A binder for this site on the Hha/YmoA family nucleoid-associated regulatory protein of the Klebsiella/Raoultella group faced a mixed chemical problem. Two helices placed hydrophobic side chains beside charged ones, and the short loop between them offered polar side chains and backbone groups. Burying hydrocarbon is generally favorable, but burying a polar group costs energy unless a partner replaces the water it loses.

Target sequence: MREKAELPGRMELVRKLRRIHSKETLELVVAHMEEKLPSGQREVLRSAADHRRAELVTGQFFDRVPSYVWRYVR

Starting antibody Fv: VH: EVQLVESGAEVKKPGSSVKVSCKASGGTFDDYAFSWVRQAPGQGLEWMGGILPEFDVTNYAQKFQGRVTITADRSTSTVYMELSGLRSEDTAVYYCARAEDIDFNDYFDLWGRGTLVTVSS VL: QSVLTQPPSASGTPGQRVTISCSGSSSNIGRNNVYWYQQLPGTAPKLLIYRNNERHSGVPDRFSGSKSGTSASLAISGLRSEDEADYYCATPDDPVLGTVFGGGTKLTVL

Backbone model:
Amino acid sequence: MREKAELPGRMELVRKLRRIHSKETLELVVAHMEEKLPSGQREVLRSAADHRRAELVTGQFFDRVPSYVWRYVR
Amino acid sequence: EVQLVESGAEVKKPGSSVKVSCKASGGTFDDYAFSWVRQAPGQGLEWMGGILPEFDVTNYAQKFQGRVTITADRSTSTVYMELSGLRSEDTAVYYCARAEDIDFNDYFDLWGRGTLVTVSS
Amino acid sequence: QSVLTQPPSASGTPGQRVTISCSGSSSNIGRNNVYWYQQLPGTAPKLLIYRNNERHSGVPDRFSGSKSGTSASLAISGLRSEDEADYYCATPDDPVLGTVFGGGTKLTVL
């Protein structure tokens, strides 16, 4: 039961979150997901959310967010 | 084709609840956000809340918080709105509406015909 | 009482240009896209304008939208009797609060 409740891998979650096109909706969805998750799984969600924040602020999809991009994500 | 089909008109007594359904056809159900918007007779449009079926995430207008519940059944492509503690001022046409993207902050490109709910003693 | 303020009515004669205003604030129109809906008598609303100035499919080019600061405007040129309807502006007002509508403007064609 425990392992069946885990989040998808980080990039799988990023791809799922790519359906969301506004920062406001992204933050609402991430907040709801984080509230429901066990504390041990929240790091994967936060990593995927940060990846999506980077993609939204730059208007580009990345397989790996370039280091310079992170200065635009606050 | 591409459409939203709502359940039929209802007459309810004060203090009761109503549950309206909205079946979506066309497109992939999980690709959209769905909202409920009501309109009292002779009045303007009022957003009640919405749902993102893909994520099972709801968002409700403050006015309806605690009285409205919006749910989705992904297997039947159907969205539901339940409003409890009905009063005469809840007499309105209840529309379901679809946003093109998974986004609560988007425009509604498709509307149902509306369901009249009359609350009277 | 609505967050977005529209005049309650507007009128014009066939062929005229009419504008309908929508006033909001920095928390809604000032930072978000504005949408316009037309509601013909006895019907559901339909989308006219999205993303401030983009016409929805099938909407004649005599309908146009604009946005400046915390205000938006719908213009209808070459006014026709079939344009007689209620018109609503809408916009997000904080991502947690969802969509807000203006109070609506009843357009009469004289």

All structures and binding effects described here were computed rather than measured. Binder residues are marked HC (heavy chain) or LC (light chain), and unmarked residues belong to the target. Numbering is sequential along each chain. Each variant was made from the best design so far, the incumbent, and replaced it only if predicted to bind better.

## Variant 1: HC L52A and D56N

Versus the starting design, HC L52A with HC D56N was predicted to bind worse. HC Leu52 had only grazed Thr25 and Val29, and HC Asp56 had grazed Lys36. The variant could not be placed reliably on the target, so its contacts were unknown, and neither substitution could be blamed alone.

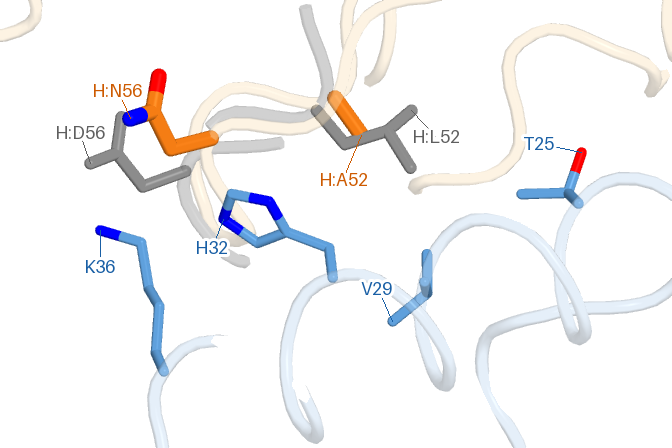
HC L52A and D56N near Thr25, Val29, His32 and Lys36, with old side chains gray, new ones orange and target residues blue. Throughout, dashed lines are the polar contacts of just the one model drawn; the text goes by what most predictions agree on, which may be fewer bonds.

## Variant 2: HC D103L

Introduced into the incumbent, HC D103L produced a large loss in predicted binding. HC Asp103, in CDR-H3, had hydrogen-bonded to Ser22 and Thr25, whereas the leucine variant yielded no dependable model of the complex. A leucine side chain cannot accept hydrogen bonds, which probably made it a poor partner for these hydroxyl-bearing residues.

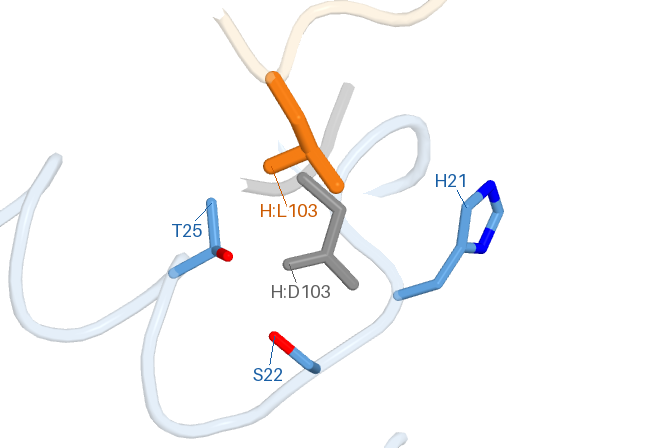
HC D103L with target His21, Ser22 and Thr25.

## Variant 3: LC D94S

LC D94S was predicted to leave the antibody binding more tightly, and it was carried forward. LC Asp94, in CDR-L3, had made no lasting contact, while the serine brushed Glu24. Elsewhere, HC Glu54 gained a salt bridge to Lys16, and HC Asp31 and HC Glu100 gained backbone hydrogen bonds with Arg19. Removing a negative charge near Glu24 may have relieved repulsion, which can act without direct contact.

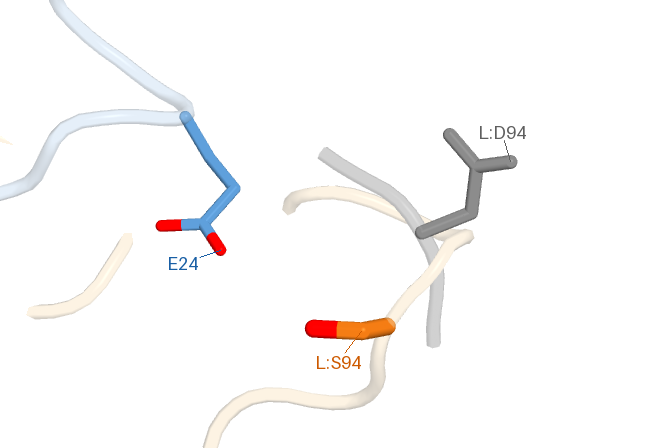
LC D94S with target Glu24.

## Variant 4: HC F55L

Against the new incumbent, HC F55L bound worse in the prediction. HC Phe55, in CDR-H2, had rested against Lys16, Leu17, Ile20, Val29 and Met33. Leucine kept only Val29 of these, although it added a backbone hydrogen bond with His32. The broad aromatic ring apparently spanned the two helices in a way the smaller side chain could not.

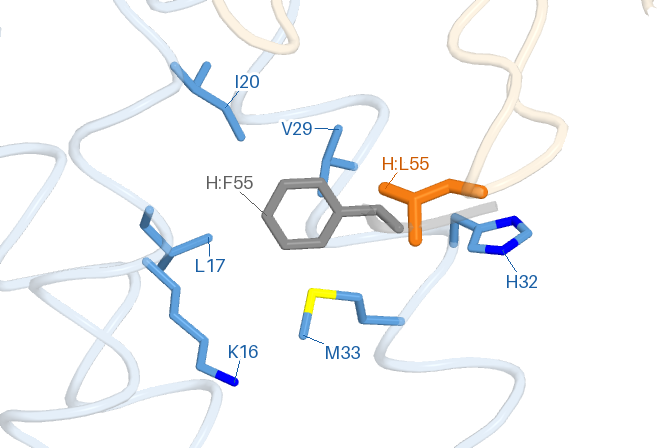
HC F55L with target Lys16, Leu17, Ile20, Val29, His32 and Met33.

## Variant 5: HC D31K and N105Q

Introduced together, HC D31K and HC N105Q produced a loss in computed binding. In CDR-H1, lysine retained the packing and backbone hydrogen bond of HC Asp31 with Arg19, but replaced a salt bridge with a pairing of like charges. HC Asn105 had lain against Ser22, whereas glutamine only skimmed Ser22, Glu24 and Thr25. Either change could have been responsible.

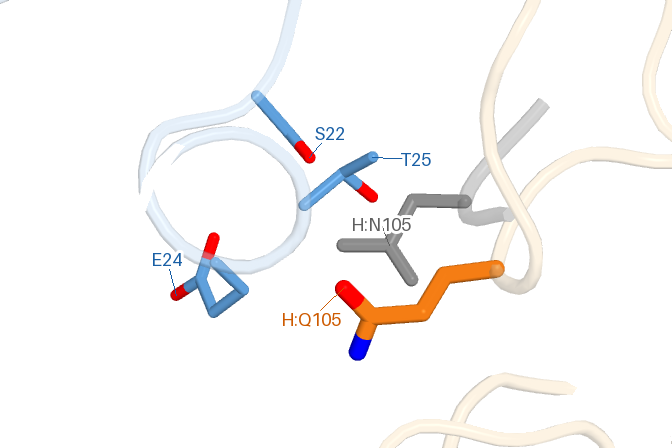
HC N105Q with target Ser22, Glu24 and Thr25.

## Variant 6: LC R31P

LC R31P left the antibody with about the same expected affinity and was not kept. LC Arg31, in CDR-L1, had formed a salt bridge with Glu24, and proline made no persistent contact. That bridge may have been worth little, as often happens when water solvates both charges well.

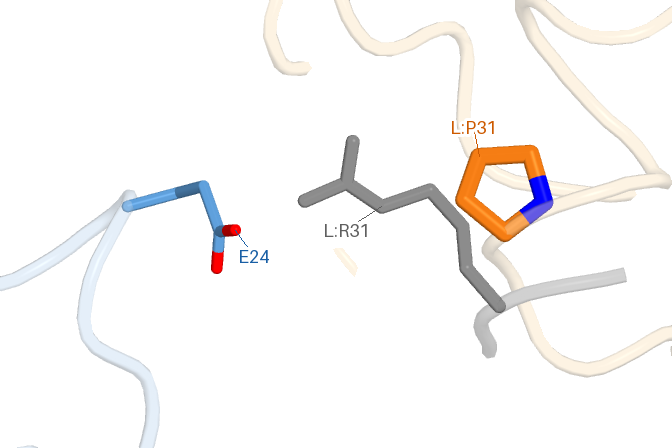
LC R31P with target Glu24.

## Variant 7: HC F104M

Compared with the incumbent, HC F104M was predicted to bind worse. HC Phe104 had leaned on Leu28 and made a backbone hydrogen bond with Thr25, but methionine scarcely reached either. Neighboring HC Asp103 also lost its bond to the Ser22 backbone, suggesting that the rigid ring had helped position CDR-H3.

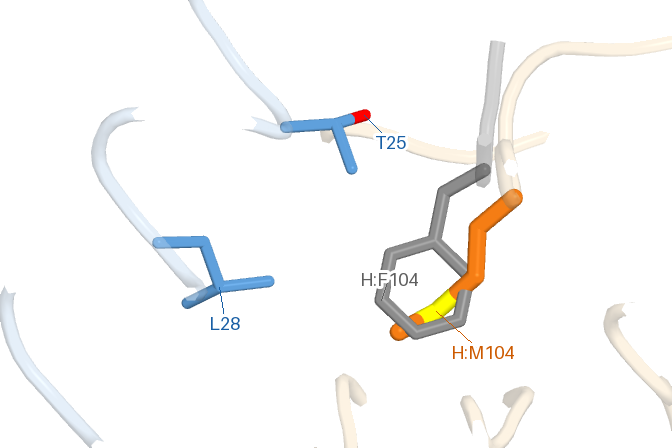
HC F104M with target Thr25 and Leu28.

## Variant 8: HC F104T

Placed in the incumbent, HC F104T produced a loss in modelled binding. Threonine held no stable contact, and the antibody shifted on the target. New contacts appeared with Ile20, His21 and Lys36, but HC Glu54 lost its salt bridge and HC Asp31 its packing on Arg19. Neither a flexible nor a small polar side chain seemed able to replace the ring.

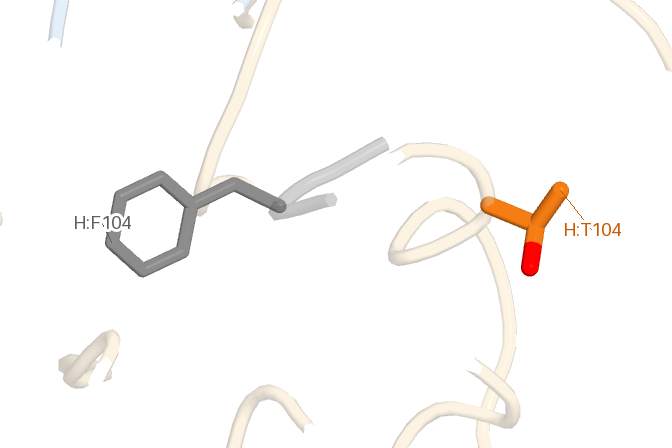
HC F104T, with the old binder laid onto the new pose and no target residue close enough to draw.

## Variant 9: HC D103T

HC D103T was expected to leave the antibody binding less tightly. In the incumbent, HC Asp103 hydrogen-bonded to the backbone of His21 and Ser22 and to the side chains of Ser22 and Thr25. Threonine made only glancing contact with Ser22 and Thr25. Its neutral hydroxyl presumably could not serve all the donors that a carboxylate had gathered.

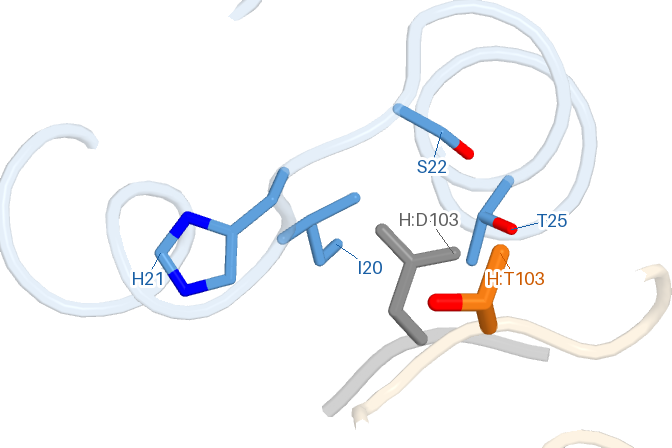
HC D103T with target Ile20, His21, Ser22 and Thr25.

## Variant 10: HC D103Y

Versus the incumbent, HC D103Y was computed to bind worse. Tyrosine preserved the aspartate's packing against Thr25 but none of its hydrogen bonds, and polar contacts with Lys16 and Arg19 disappeared elsewhere. Added bulk did not appear to compensate for the lost network.

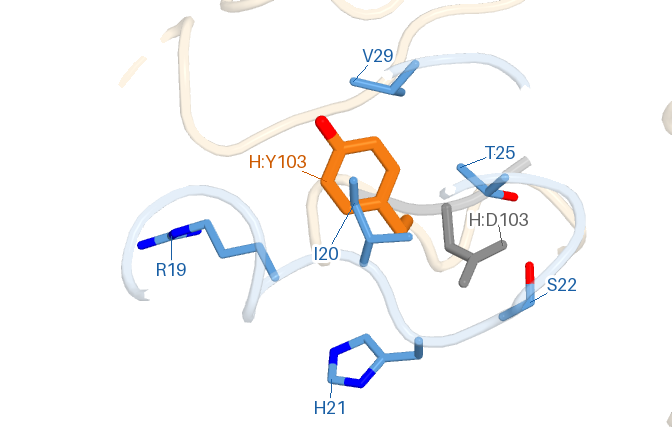
HC D103Y with target Arg19 through Ser22, Thr25 and Val29.

## Variant 11: HC I102V

Introduced into the incumbent, HC I102V produced a predicted gain in binding and was adopted. HC Ile102, in CDR-H3, had touched Arg19 and Ile20, while valine reached only Arg19. HC Asp31 also lost its packing and backbone bond with Arg19, and HC Glu54 its bridge to Lys16. These contacts did not explain the improvement.

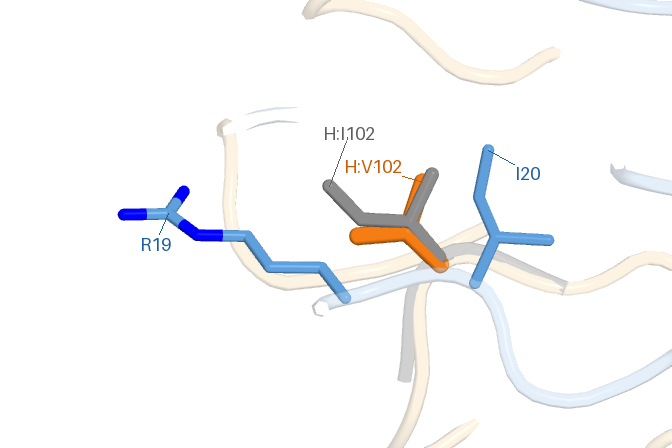
HC I102V with target Arg19 and Ile20.

## Variant 12: HC D30N

By prediction, HC D30N left the antibody binding about as tightly, so the incumbent stood. HC Asp30 had lain at the fringe of Arg19, and asparagine made no consistent contact. The HC Asp31 and HC Glu54 contacts lost in the previous variant returned without net benefit, a warning against reading too much into contacts that come and go.

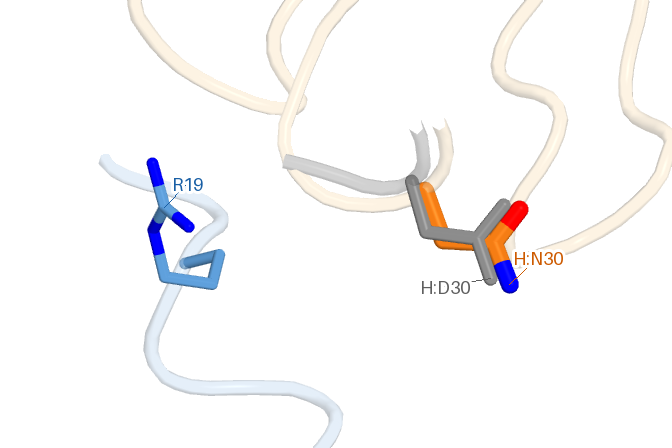
HC D30N with target Arg19.

## Variant 13: HC V102S

Against the incumbent, HC V102S was predicted to bind better, and serine was carried forward. Like valine, it lay against Arg19, but it added a hydrogen bond between its own backbone and that of Arg19. HC Asp31 regained its packing and HC Glu54 its salt bridge. From isoleucine through valine to serine, shrinking the side chain may have let the loop settle more comfortably against the target.

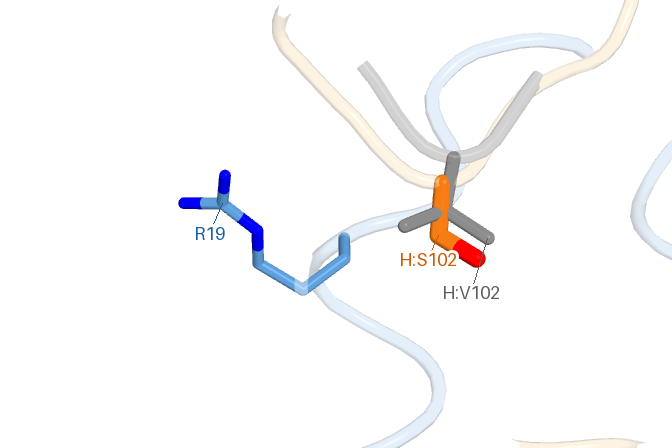
HC V102S with target Arg19.

## Variant 14: HC D103N

Made in the new incumbent, HC D103N produced a large loss in computed binding. Asparagine kept the bonds to the His21 and Ser22 backbone but lost those to the Ser22 and Thr25 side chains. HC Asp101, HC Phe104 and HC Asn105 lost hydrogen bonds too. Asparagine resembles aspartate in shape, but it is neutral and exchanges an acceptor oxygen for a donor group, so the carboxylate itself seemed to matter.

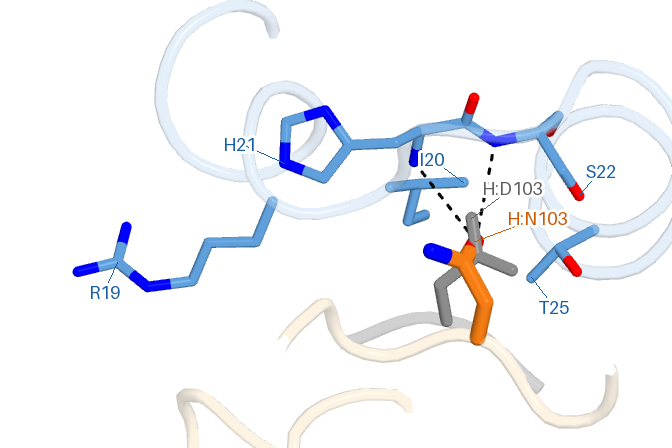
HC D103N with target Arg19 through Ser22 and Thr25.

## Variant 15: HC D101N and D109P

Together, HC D101N and HC D109P were predicted to leave the antibody binding more tightly, and both were kept. HC Asn101 still packed against His21 but gave up the aspartate's hydrogen bond to it and the salt bridge with Arg19. HC position 109 made no regular target contact before or after. The contacts did not account for the gain. Proline may have stiffened CDR-H3, or the reduced charge may have helped, but neither substitution was tested alone.

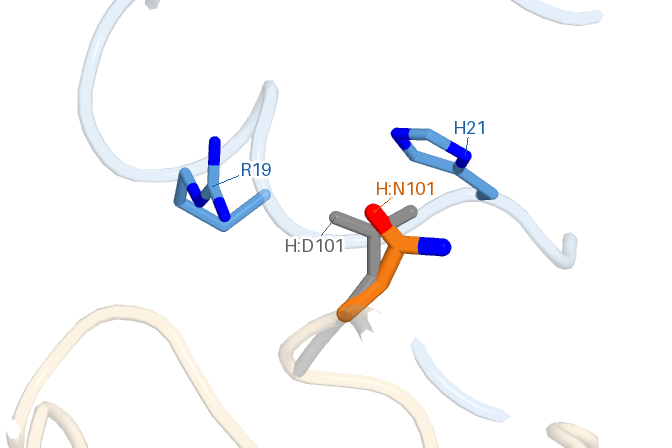
HC D101N with target Arg19 and His21.

## Variant 16: HC D103N

Versus this updated incumbent, HC D103N was again predicted to bind far worse. The backbone bonds to His21 and Ser22 survived, while those to the Ser22 and Thr25 hydroxyls vanished. HC Phe104 and HC Asn105 again lost their hydrogen bonds. The preference for aspartate thus persisted after other charges had left the loop.

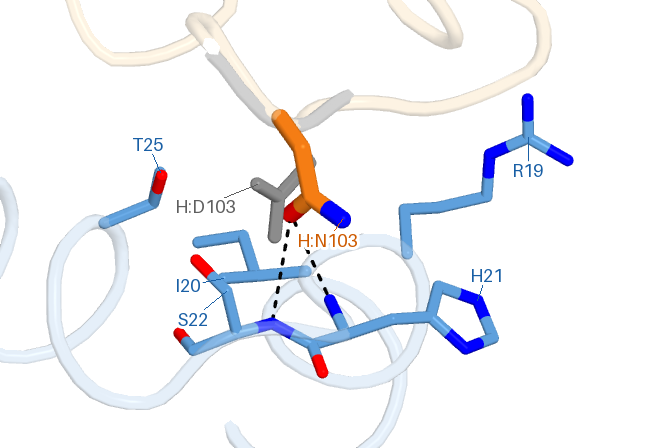
HC D103N with target Arg19, Ile20, His21, Ser22 and Thr25.

## Variant 17: HC V57F

Introduced into the incumbent, HC V57F produced a loss in predicted binding. At this CDR-H2 position, phenylalanine met Leu28, Val29 and His32, just as valine had. Contacts with Met33 and Ile20 appeared elsewhere, but HC Phe104 lost its hold on Leu28. The larger side chain may have crowded a surface that was already covered.

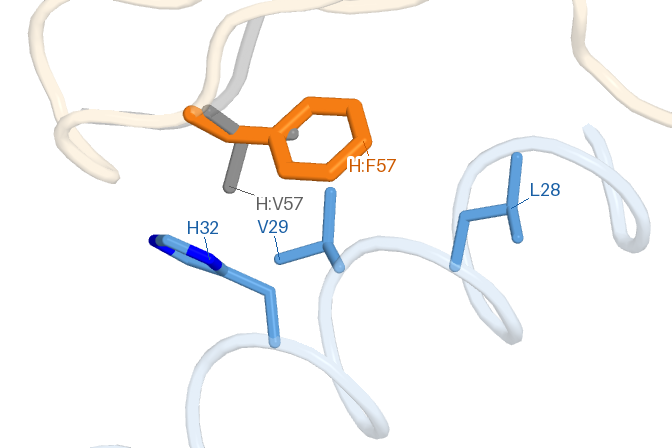
HC V57F with target Leu28, Val29 and His32.

## Variant 18: HC-independent change LC L97I

LC L97I left the modelled binding about as tight as before and was not adopted. LC Leu97, in CDR-L3, had contacted Glu24, Thr25 and Leu28, and isoleucine kept all but Thr25. The position seemed tolerant of this change in branching.

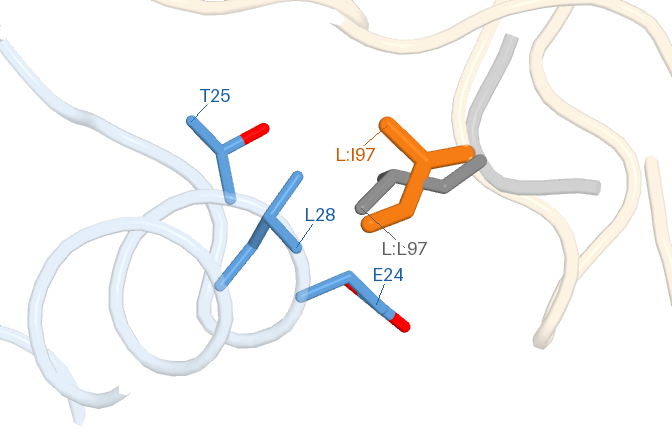
LC L97I with target Glu24, Thr25 and Leu28.

## What the predictions favored

The best design was variant 15, which carried LC D94S and HC D101N, I102S and D109P. It was predicted to bind far better than the start, with a confidently modelled interface.

Final sequence: VH: EVQLVESGAEVKKPGSSVKVSCKASGGTFDDYAFSWVRQAPGQGLEWMGGILPEFDVTNYAQKFQGRVTITADRSTSTVYMELSGLRSEDTAVYYCARAENSDFNDYFPLWGRGTLVTVSS VL: QSVLTQPPSASGTPGQRVTISCSGSSSNIGRNNVYWYQQLPGTAPKLLIYRNNERHSGVPDRFSGSKSGTSASLAISGLRSEDEADYYCATPDSPVLGTVFGGGTKLTVL

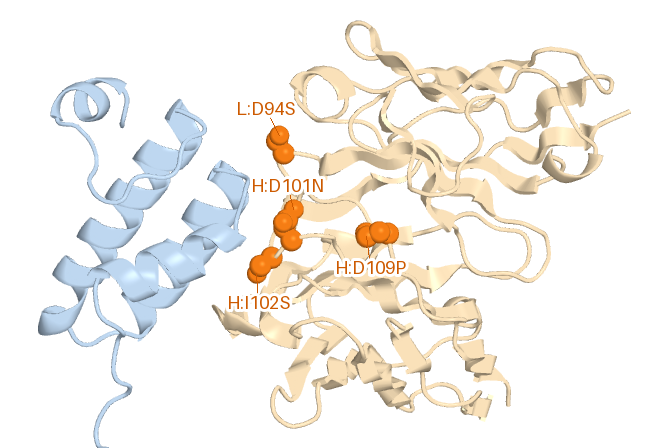
The final complex, with the target pale blue, the binder pale orange and side chains that differ from the start as orange spheres.

The predictions favored a polar anchor flanked by fitted hydrophobic groups. The anchor was HC Asp103, bonded to the His21 and Ser22 backbone and the Ser22 and Thr25 hydroxyls. Beside it, they favored aromatic rings at HC 55, across Leu17, Ile20 and Val29, and at HC 104, against Leu28. Smaller side chains suited other positions: valine at HC 57 and serine at HC 102, next to Arg19. Either leucine or isoleucine served at LC 97.

Charge was useful only selectively. HC Asp31 and HC Glu54 paired with Arg19 and Lys16 in the final model, although neither was tested alone, while the salt bridge to Glu24 appeared dispensable. HC Asn101 and HC Pro109 were favored as a pair. The predictions argued against placing an acid at LC 94 near Glu24, removing either ring, adding bulk at HC 57 or 102 and, above all, replacing the carboxylate at HC 103, even with its amide.